# Substitutions in a minibinder against a bacterial DUF3168 domain-containing protein

Target sequence: MGTKSARQILEAAIASHLSAQTELAGVYIYTGDGADTNVLPKAIVLCDSARAPNDLPQGLGNYSCGTRITVFSSADDNTLAEHRARCAAVAGAMQDLTAIKAVFVTGGDALCYDVTPQSEDEGVNERSWASVFSYDILIVVNPQP

Starting binder, 63 residues: SPEERLRRLRAYYKGMMSGLDLVEDPELKRLFAERIGAEVEYFAETARSYGVDVDDFLRWLYA

A model of the two together, with the target as the first chain:
Amino acid sequence: MGTKSARQILEAAIASHLSAQTELAGVYIYTGDGADTNVLPKAIVLCDSARAPNDLPQGLGNYSCGTRITVFSSADDNTLAEHRARCAAVAGAMQDLTAIKAVFVTGGDALCYDVTPQSEDEGVNERSWASVFSYDILIVVNPQP
Amino acid sequence: SPEERLRRLRAYYKGMMSGLDLVEDPELKRLFAERIGAEVEYFAETARSYGVDVDDFLRWLYA
């Protein structure tokens, strides 16, 4: 009997998917648990909600998961164009539903069956660029992982 | 509407089956198939609650 939450399963799978992208080589990929590092450039995968999808009751093992991927680049070491190239790589990777499904299958803890972009936002402070990509991700959890 | 809800349940089913089709490990495929089958029972009960013939619904679901 597994003790992983749906949110932990999702974060691990998406982080693994992003870590496999050659366009993101050199970007440190973290889940929400490891977000305390000061290393840049980085991307943080955080699933901040998991709820029953519309029209399904709680307890069937289906989850609609609110997920944010936040990309950080140092403005001292990177141009905005370099930061946005990383952002494009993240957005492109998240459009590849077939590859994402395959990563979940390999992990064995859940099946993913939809990824819907929700928003993209970019902020800047004095010395860093940060961009947030939000998704609604549908998974069904393995009942006996 | 009931029709919209049934279409959404079919979309969930098709999505889950597309993920299941990628599973090569027979034991893992069996476990997820059992999970999906339990959800289909819920979908059928939902259709029945709307007065839809269950056999007709299942044919449509699987089509």
């Amino acid at each position: 009997m597994g003790t992983k939450s749906a949110r932990q399963i999702l974060e691990a799978a998406i982080a693994s998917h992003l870590s496999a992208q050659t366009e993101l080589a050199g970007v440190y990929i973290y889940t929400g648990d490891g977000a305390d590092t000061n290393v840049l450039p980085k991307a943080i995968v955080l699933c901040d909600s998991a709820r029953a999808p519309n029209d399904l009751p709680q307890g069937l093992g289906n989850y609609s998961c609110g997920t944010r991927i936040t990309v950080f680049s140092s403005a001292d070491d990177n141009t905005l164009a370099e930061h946005r190239a990383r952002c494009a790589a993240v957005a492109g990777a998240m459009q590849d539903l077939t590859a994402i499904k395959a990563v979940f299958v390999t992990g064995g803890d859940a099946l993913c069956y939809d990824v819907t972009p929700q928003s993209e936002d970019e902020g800047v402070n004095e010395r860093s660029w940060a961009s947030v990509f939000s998704y609604d991700i549908l998974i069904v959890v393995n009942p006996q992982p | 509407s009931p029709e919209e809800r049934l279409r959404r349940l079919r979309a969930y089913y098709k999505g889950m089956m597309s993920g299941l089709d990628l599973v090569e490990d027979p034991e893992l495929k069996r476990l997820f198939a059992e999970r999906i089958g339990a959800e289909v029972e819920y979908f059928a009960e939902t259709a029945r609650s709307y007065g839809v013939d269950v056999d007709d619904f299942l044919r449509w679901l699987y089509a």

The site on this DUF3168 protein includes a loop carrying D55, L56, P57 and L60, strands bearing L111, Y113 and V140, and a helix with K101 and V105. Two binder helices lie against it. Every structure and binding outcome here is computed rather than measured.

Each mutant carries substitutions in the binder and is compared with the parent sequence, the best design up to that point.

## Mutant 1

Q: Binder L31 grazes target N142 and P143, and F43 rests on target L56. How would L31R with F43M change the interaction?

A: They are predicted to strengthen it, and both are kept. R31 lies against target P143, while M43 only brushes target L56. Binder L20 also gains contact with target L111, which may help, but neither substitution can be credited alone.

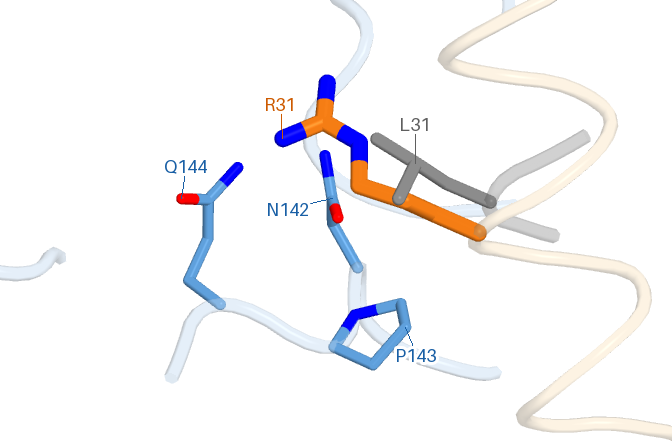
L31R near target N142, P143 and Q144, with the old side chain gray, the new one orange and target residues blue. The close-ups each come from a single predicted structure, whose polar contacts are dashed; the text goes by what most predictions agree on, which may be fewer bonds.

## Mutant 2

Q: Binder L9 contacts target D55 and L56, G19 skims target V105 and L111, and R31 meets target P143. Could L9F, G19A and R31G boost binding?

A: Yes, predicted binding rises greatly, and this becomes the parent sequence. F9 lightly touches target N54, G31 target P143, and A19 target K101, V105, L111 and C112. Alanine may steady the first helix and fill a small gap, but these faint contacts do not explain so large a gain.

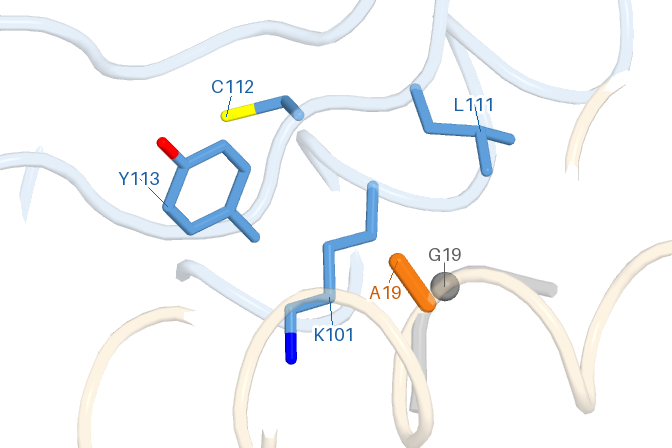
G19A beside target K101, L111, C112 and Y113.

## Mutant 3

Q: Binder R8 touches target N54, F32 covers the target strands around L111 and V140, and R35 hydrogen-bonds to the target backbone at L60 and V141. Is combining R8Y, F32Y and R35E favorable?

A: No, it is predicted to be highly unfavorable, and no reliable bound structure emerges. Glutamate cannot donate arginine's hydrogen bonds, and a tyrosine hydroxyl may be costly to bury at position 32.

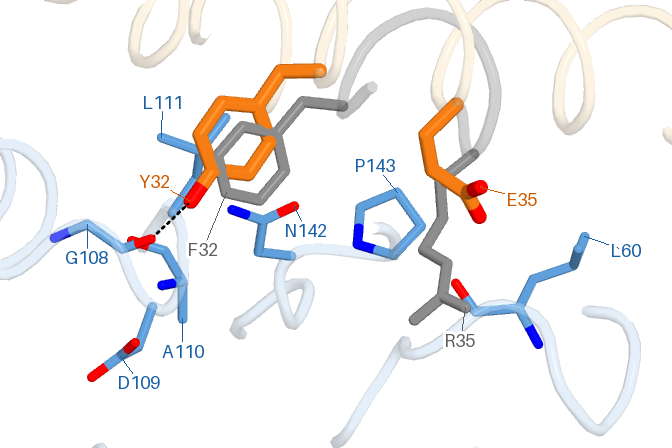
F32Y and R35E near target L60, A110, L111 and P143.

## Mutant 4

Q: Binder R8 meets target N54, and A19 sits lightly against target K101, V105, L111 and C112. Does a mutant with R8M and A19I gain or lose affinity?

A: It loses much of its predicted affinity, and its placement becomes uncertain. Branched isoleucine may crowd a space that fits alanine, although losing R8's charge could also matter.

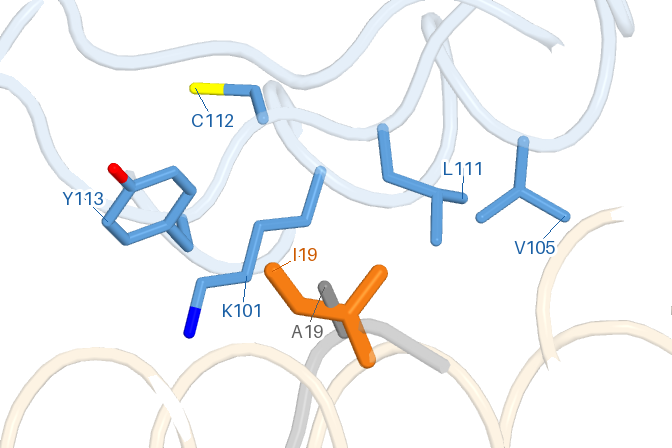
A19I beside target K101, V105 and L111.

## Mutant 5

Q: Binder L28 grazes target G108 and N142, while R35 links the backbones of target L60 and V141. Which binds more tightly, the mutant with L28K and R35H or the parent sequence?

A: The parent sequence is expected to. K28 still brushes target G108. H35 keeps the hydrogen bond to target L60 but loses the one to V141, suggesting that histidine is too short to span both.

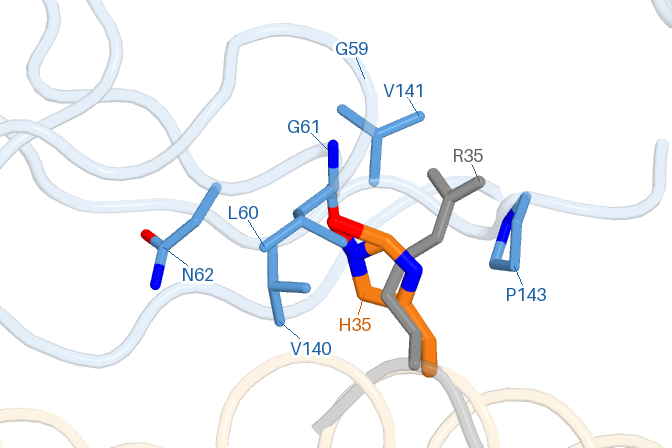
R35H near target L60, G61, V141 and P143.

## Mutant 6

Q: Binder R8 contacts target N54, and F32 lies across target A110, L111 and V140 through N142. Are R8H and F32A likely to reinforce the interaction?

A: No, they are predicted to undermine it severely, leaving no dependable binding arrangement. Removing the phenyl ring plausibly strips away a hydrophobic anchor, though R8H may contribute.

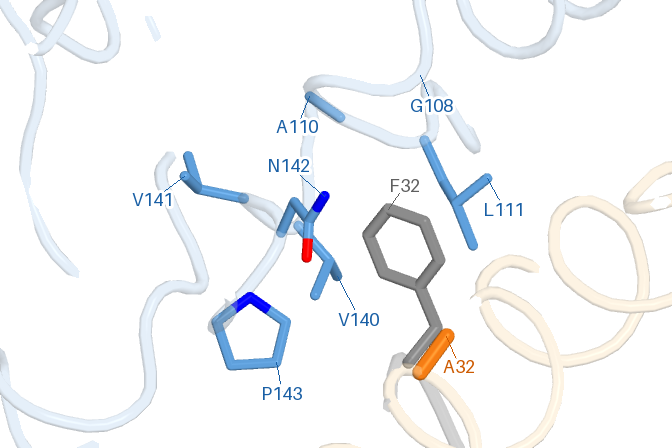
F32A, laid onto the parent's pose, near target A110, L111 and N142.

## Mutant 7

Q: Binder E39 leans on target L60 and hydrogen-bonds to target N62. How would E39N change the interaction?

A: It strengthens the modelled interaction and joins the parent sequence. N39 keeps both contacts and adds a hydrogen bond to the backbone of target L60. The likely reason is that an amide can donate to a backbone carbonyl, which a carboxylate cannot. Binder R5 and R8 also form salt bridges with target D55.

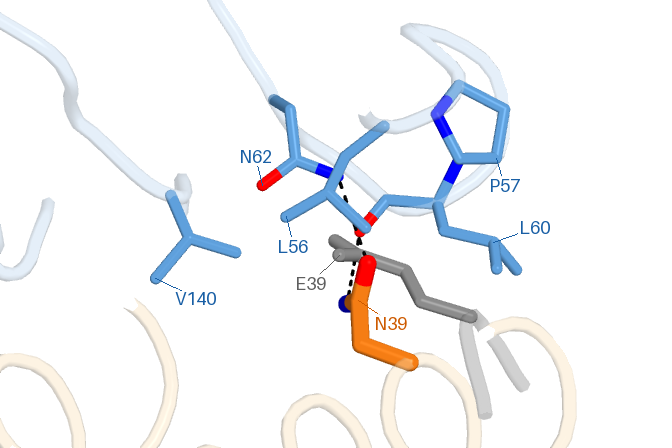
E39N beside target P57, L60 and N62.

## Mutant 8

Q: Binder N39 hydrogen-bonds to target L60 and N62. Could N39I boost binding?

A: No, computed binding falls sharply. I39 touches both residues but bonds to neither, so this position appears to need polar pairing as well as a close fit.

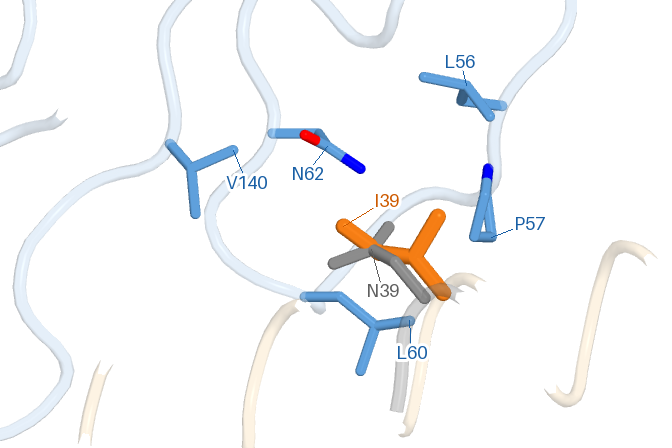
N39I beside target P57, L60 and N62.

## Mutant 9

Q: Binder Y12 hydrogen-bonds to target D55 and nestles against target L56, Y113 and L138. Binder R35 bonds to target L60 and V141. Is Y12F with R35E favorable?

A: No, the prediction is strongly unfavorable. F12 keeps the hydrophobic contacts but lacks the hydroxyl that bonds to target D55. E35 trades arginine's backbone bonds for one to target G61. Either loss could be responsible.

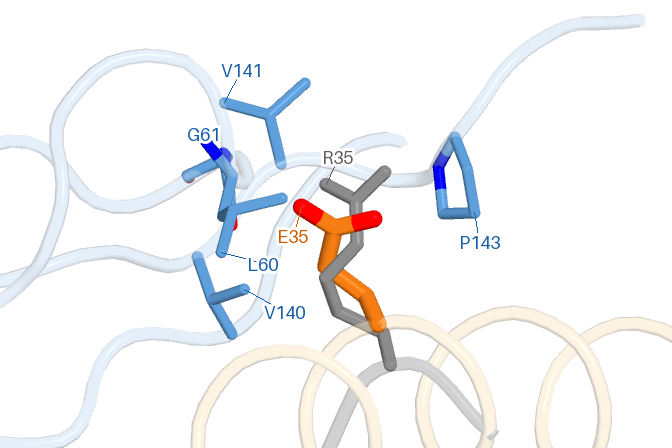
R35E near target L60, G61 and V141.

## Mutant 10

Q: Binder L20 touches target L111, R35 bonds to target L60 and V141, and Y42 covers target L56, P57 and L60. Does a mutant with L20D, R35D and Y42K gain or lose affinity?

A: Predicted affinity drops steeply, and the binder cannot be placed reliably. Putting charges against two hydrophobic patches while removing arginine's hydrogen-bond donors probably compounds the cost.

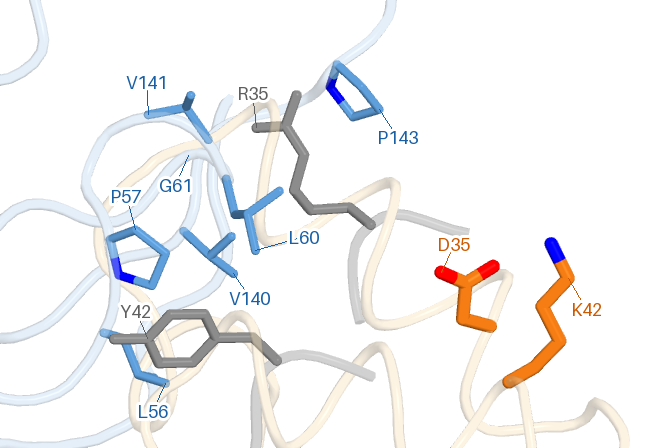
R35D and Y42K, laid onto the parent's pose, near target L56, P57, L60 and V141.

## Mutant 11

Q: Binder Y42 spans target L56, P57 and L60. Which binds more tightly, Y42L or the parent sequence?

A: The parent sequence, by a wide predicted margin. L42 reaches target P57 and L60 but misses L56. Hydrophobicity alone seems insufficient, perhaps because covering this loop takes a broad ring.

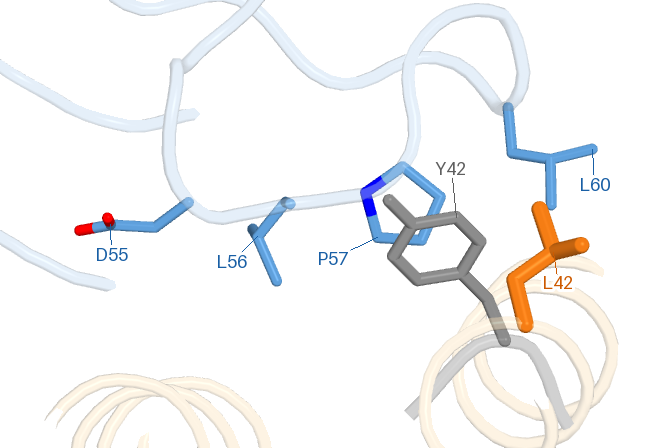
Y42L beside target L56, P57 and L60.

## Mutant 12

Q: Binder G31 only skims target P143. Is G31L likely to reinforce the interaction?

A: No, predicted binding stays about level, so glycine remains. L31 settles against target P143 and Q144, but extra contact here apparently adds little.

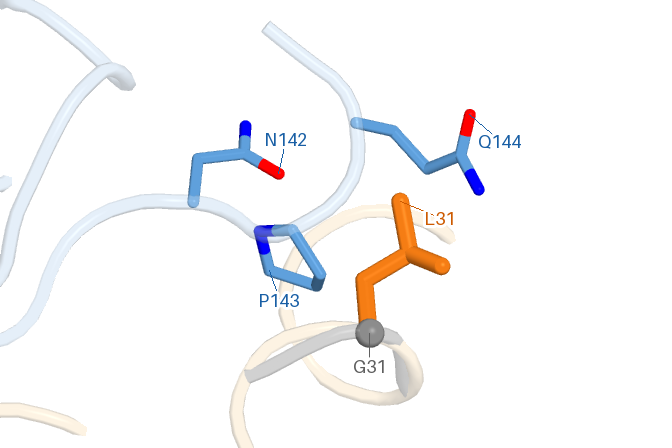
G31L near target N142, P143 and Q144.

## Mutant 13

Q: The backbone of binder G15 hydrogen-bonds to target K101, V23 touches target V105, and F32 rests on target A110, L111 and N142. How would G15E, V23M and F32M change the interaction?

A: They are predicted to weaken it greatly. E15 forms a salt bridge with target K101, M23 shifts to target G108, and M32 retains the ring's partners. These contacts do not readily explain the drop, though binder F9 and Y12 both lose hold of target D55.

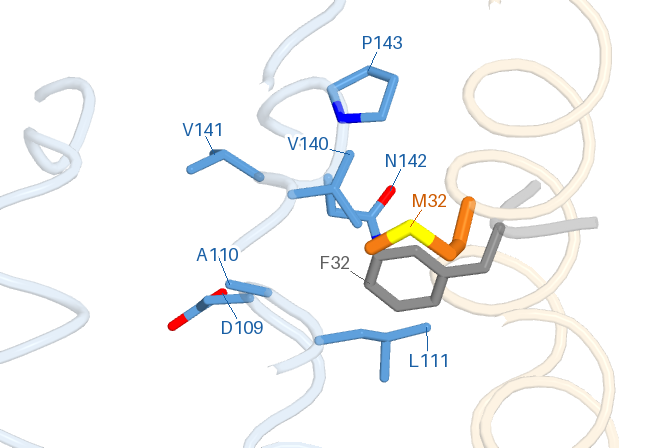
F32M beside target A110, L111, V140 and N142.

## Mutant 14

Q: Binder R8 pairs with target D55, N39 bonds to target L60 and N62, and Y42 covers target L56, P57 and L60. Could R8K, N39L and Y42D boost binding?

A: No, modelled binding is much weaker. K8 preserves the salt bridge, but L39 makes no hydrogen bonds and D42 touches only target P57. These losses echo mutants 8 and 11 and are the likelier causes.

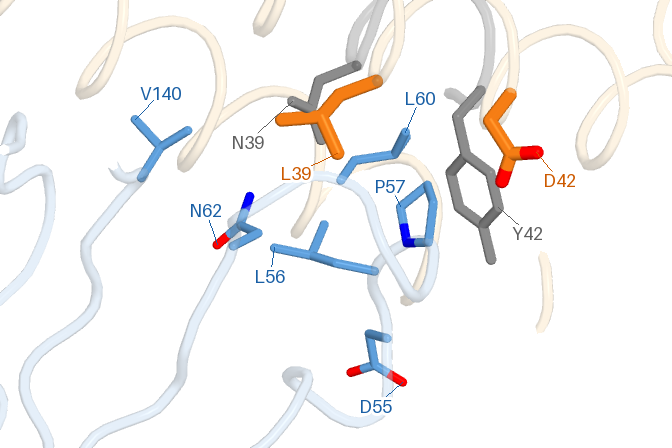
N39L and Y42D near target L56, P57, L60 and N62.

## Mutant 15

Q: Binder R5 and Y12 both bond to target D55, and M16 rests on target Y113. Is combining R5K, Y12L and M16V favorable?

A: No, it is computed to be very unfavorable. K5 makes no lasting contact, L12 keeps its hydrophobic neighbors but loses target D55, and V16 touches target L111 and Y113. A looser grip on the target loop may be the cause.

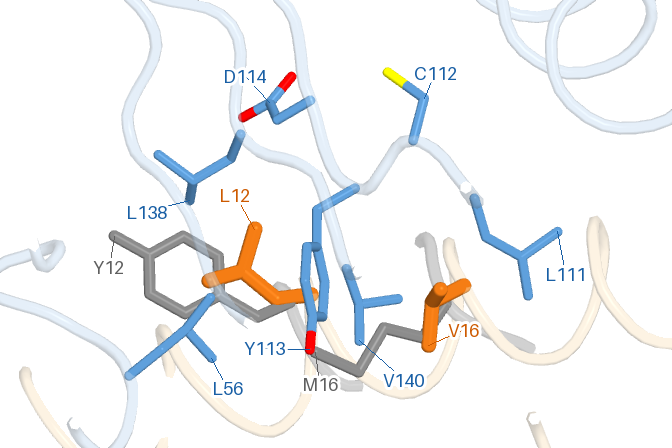
Y12L and M16V near target L56, L111, Y113 and L138.

## Mutant 16

Q: Binder L22 contacts target K101, A102 and V105, V23 also meets target V105, and L28 grazes target G108 and N142. Does a mutant with L22F, V23L and L28N gain or lose affinity?

A: It is predicted to lose a great deal, with no trustworthy bound structure. Larger side chains may crowd the target helix, but there are no contacts to confirm this.

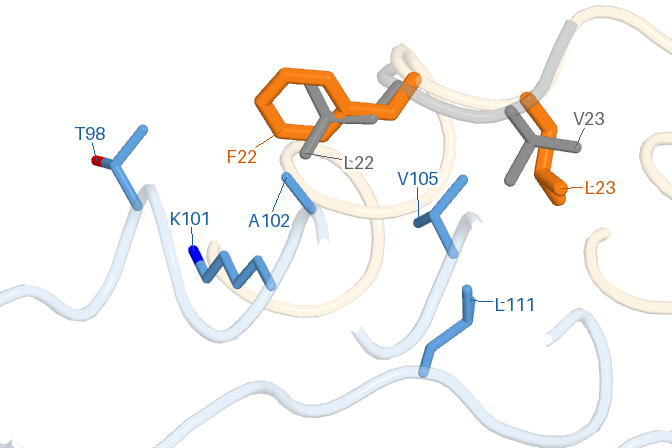
L22F and V23L beside target K101, A102 and V105.

## Mutant 17

Q: Binder F32 lies on target A110, L111 and N142. Which binds more tightly, F32A alone or the parent sequence?

A: The parent sequence is predicted to bind far more tightly. A32 reaches only target L111, and binder F9 and Y12 lose contact with target D55. The ring thus seems both to cover the strands and to help seat the whole binder.

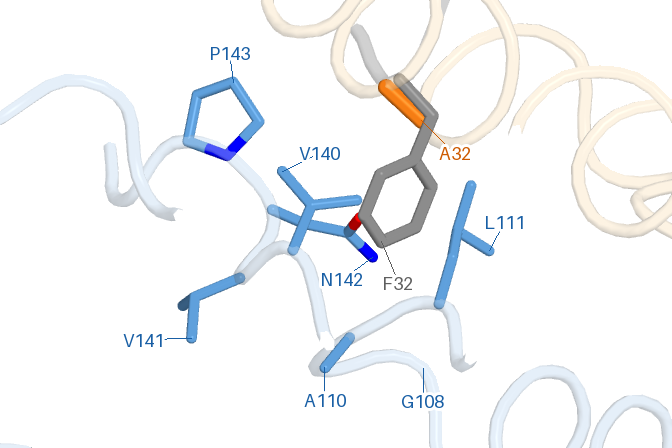
F32A near target A110, L111 and N142.

## What the target wants from a binder

The best design is mutant 7, predicted to bind far better than the start. Its net substitutions are L9F, G19A, L31G, E39N and F43M.

Final sequence: SPEERLRRFRAYYKGMMSALDLVEDPELKRGFAERIGANVEYMAETARSYGVDVDDFLRWLYA

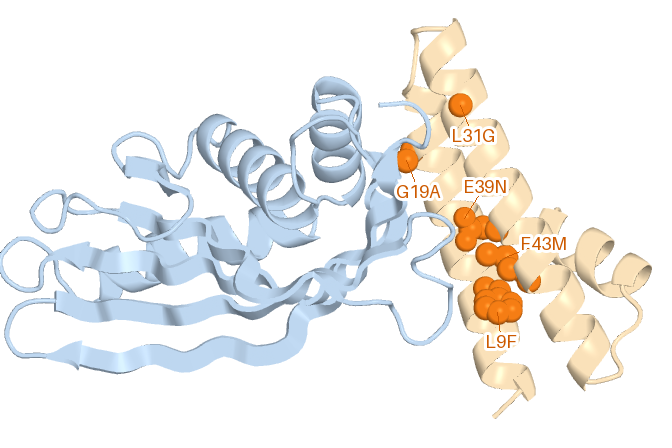
The final complex, with the target pale blue, the binder pale orange and side chains that differ from the start as orange spheres.

Single substitutions give the clearest lessons. The predictions favor phenylalanine at binder position 32 over the target strands, asparagine at 39 to hydrogen-bond with target L60 and N62, and tyrosine at 42 across target L56, P57 and L60. Position 31 accepts glycine or leucine.

With less certainty, since these positions change only in combination, they favor binder R35 reaching the target backbone, R5, R8 and Y12 around target D55, a small A19, and moderately sized L22 and V23 against the target helix. They disfavor smaller side chains at 32 or 42, aliphatic ones at 39 and, more tentatively, acids at 35 or added bulk at 19, 22 and 23.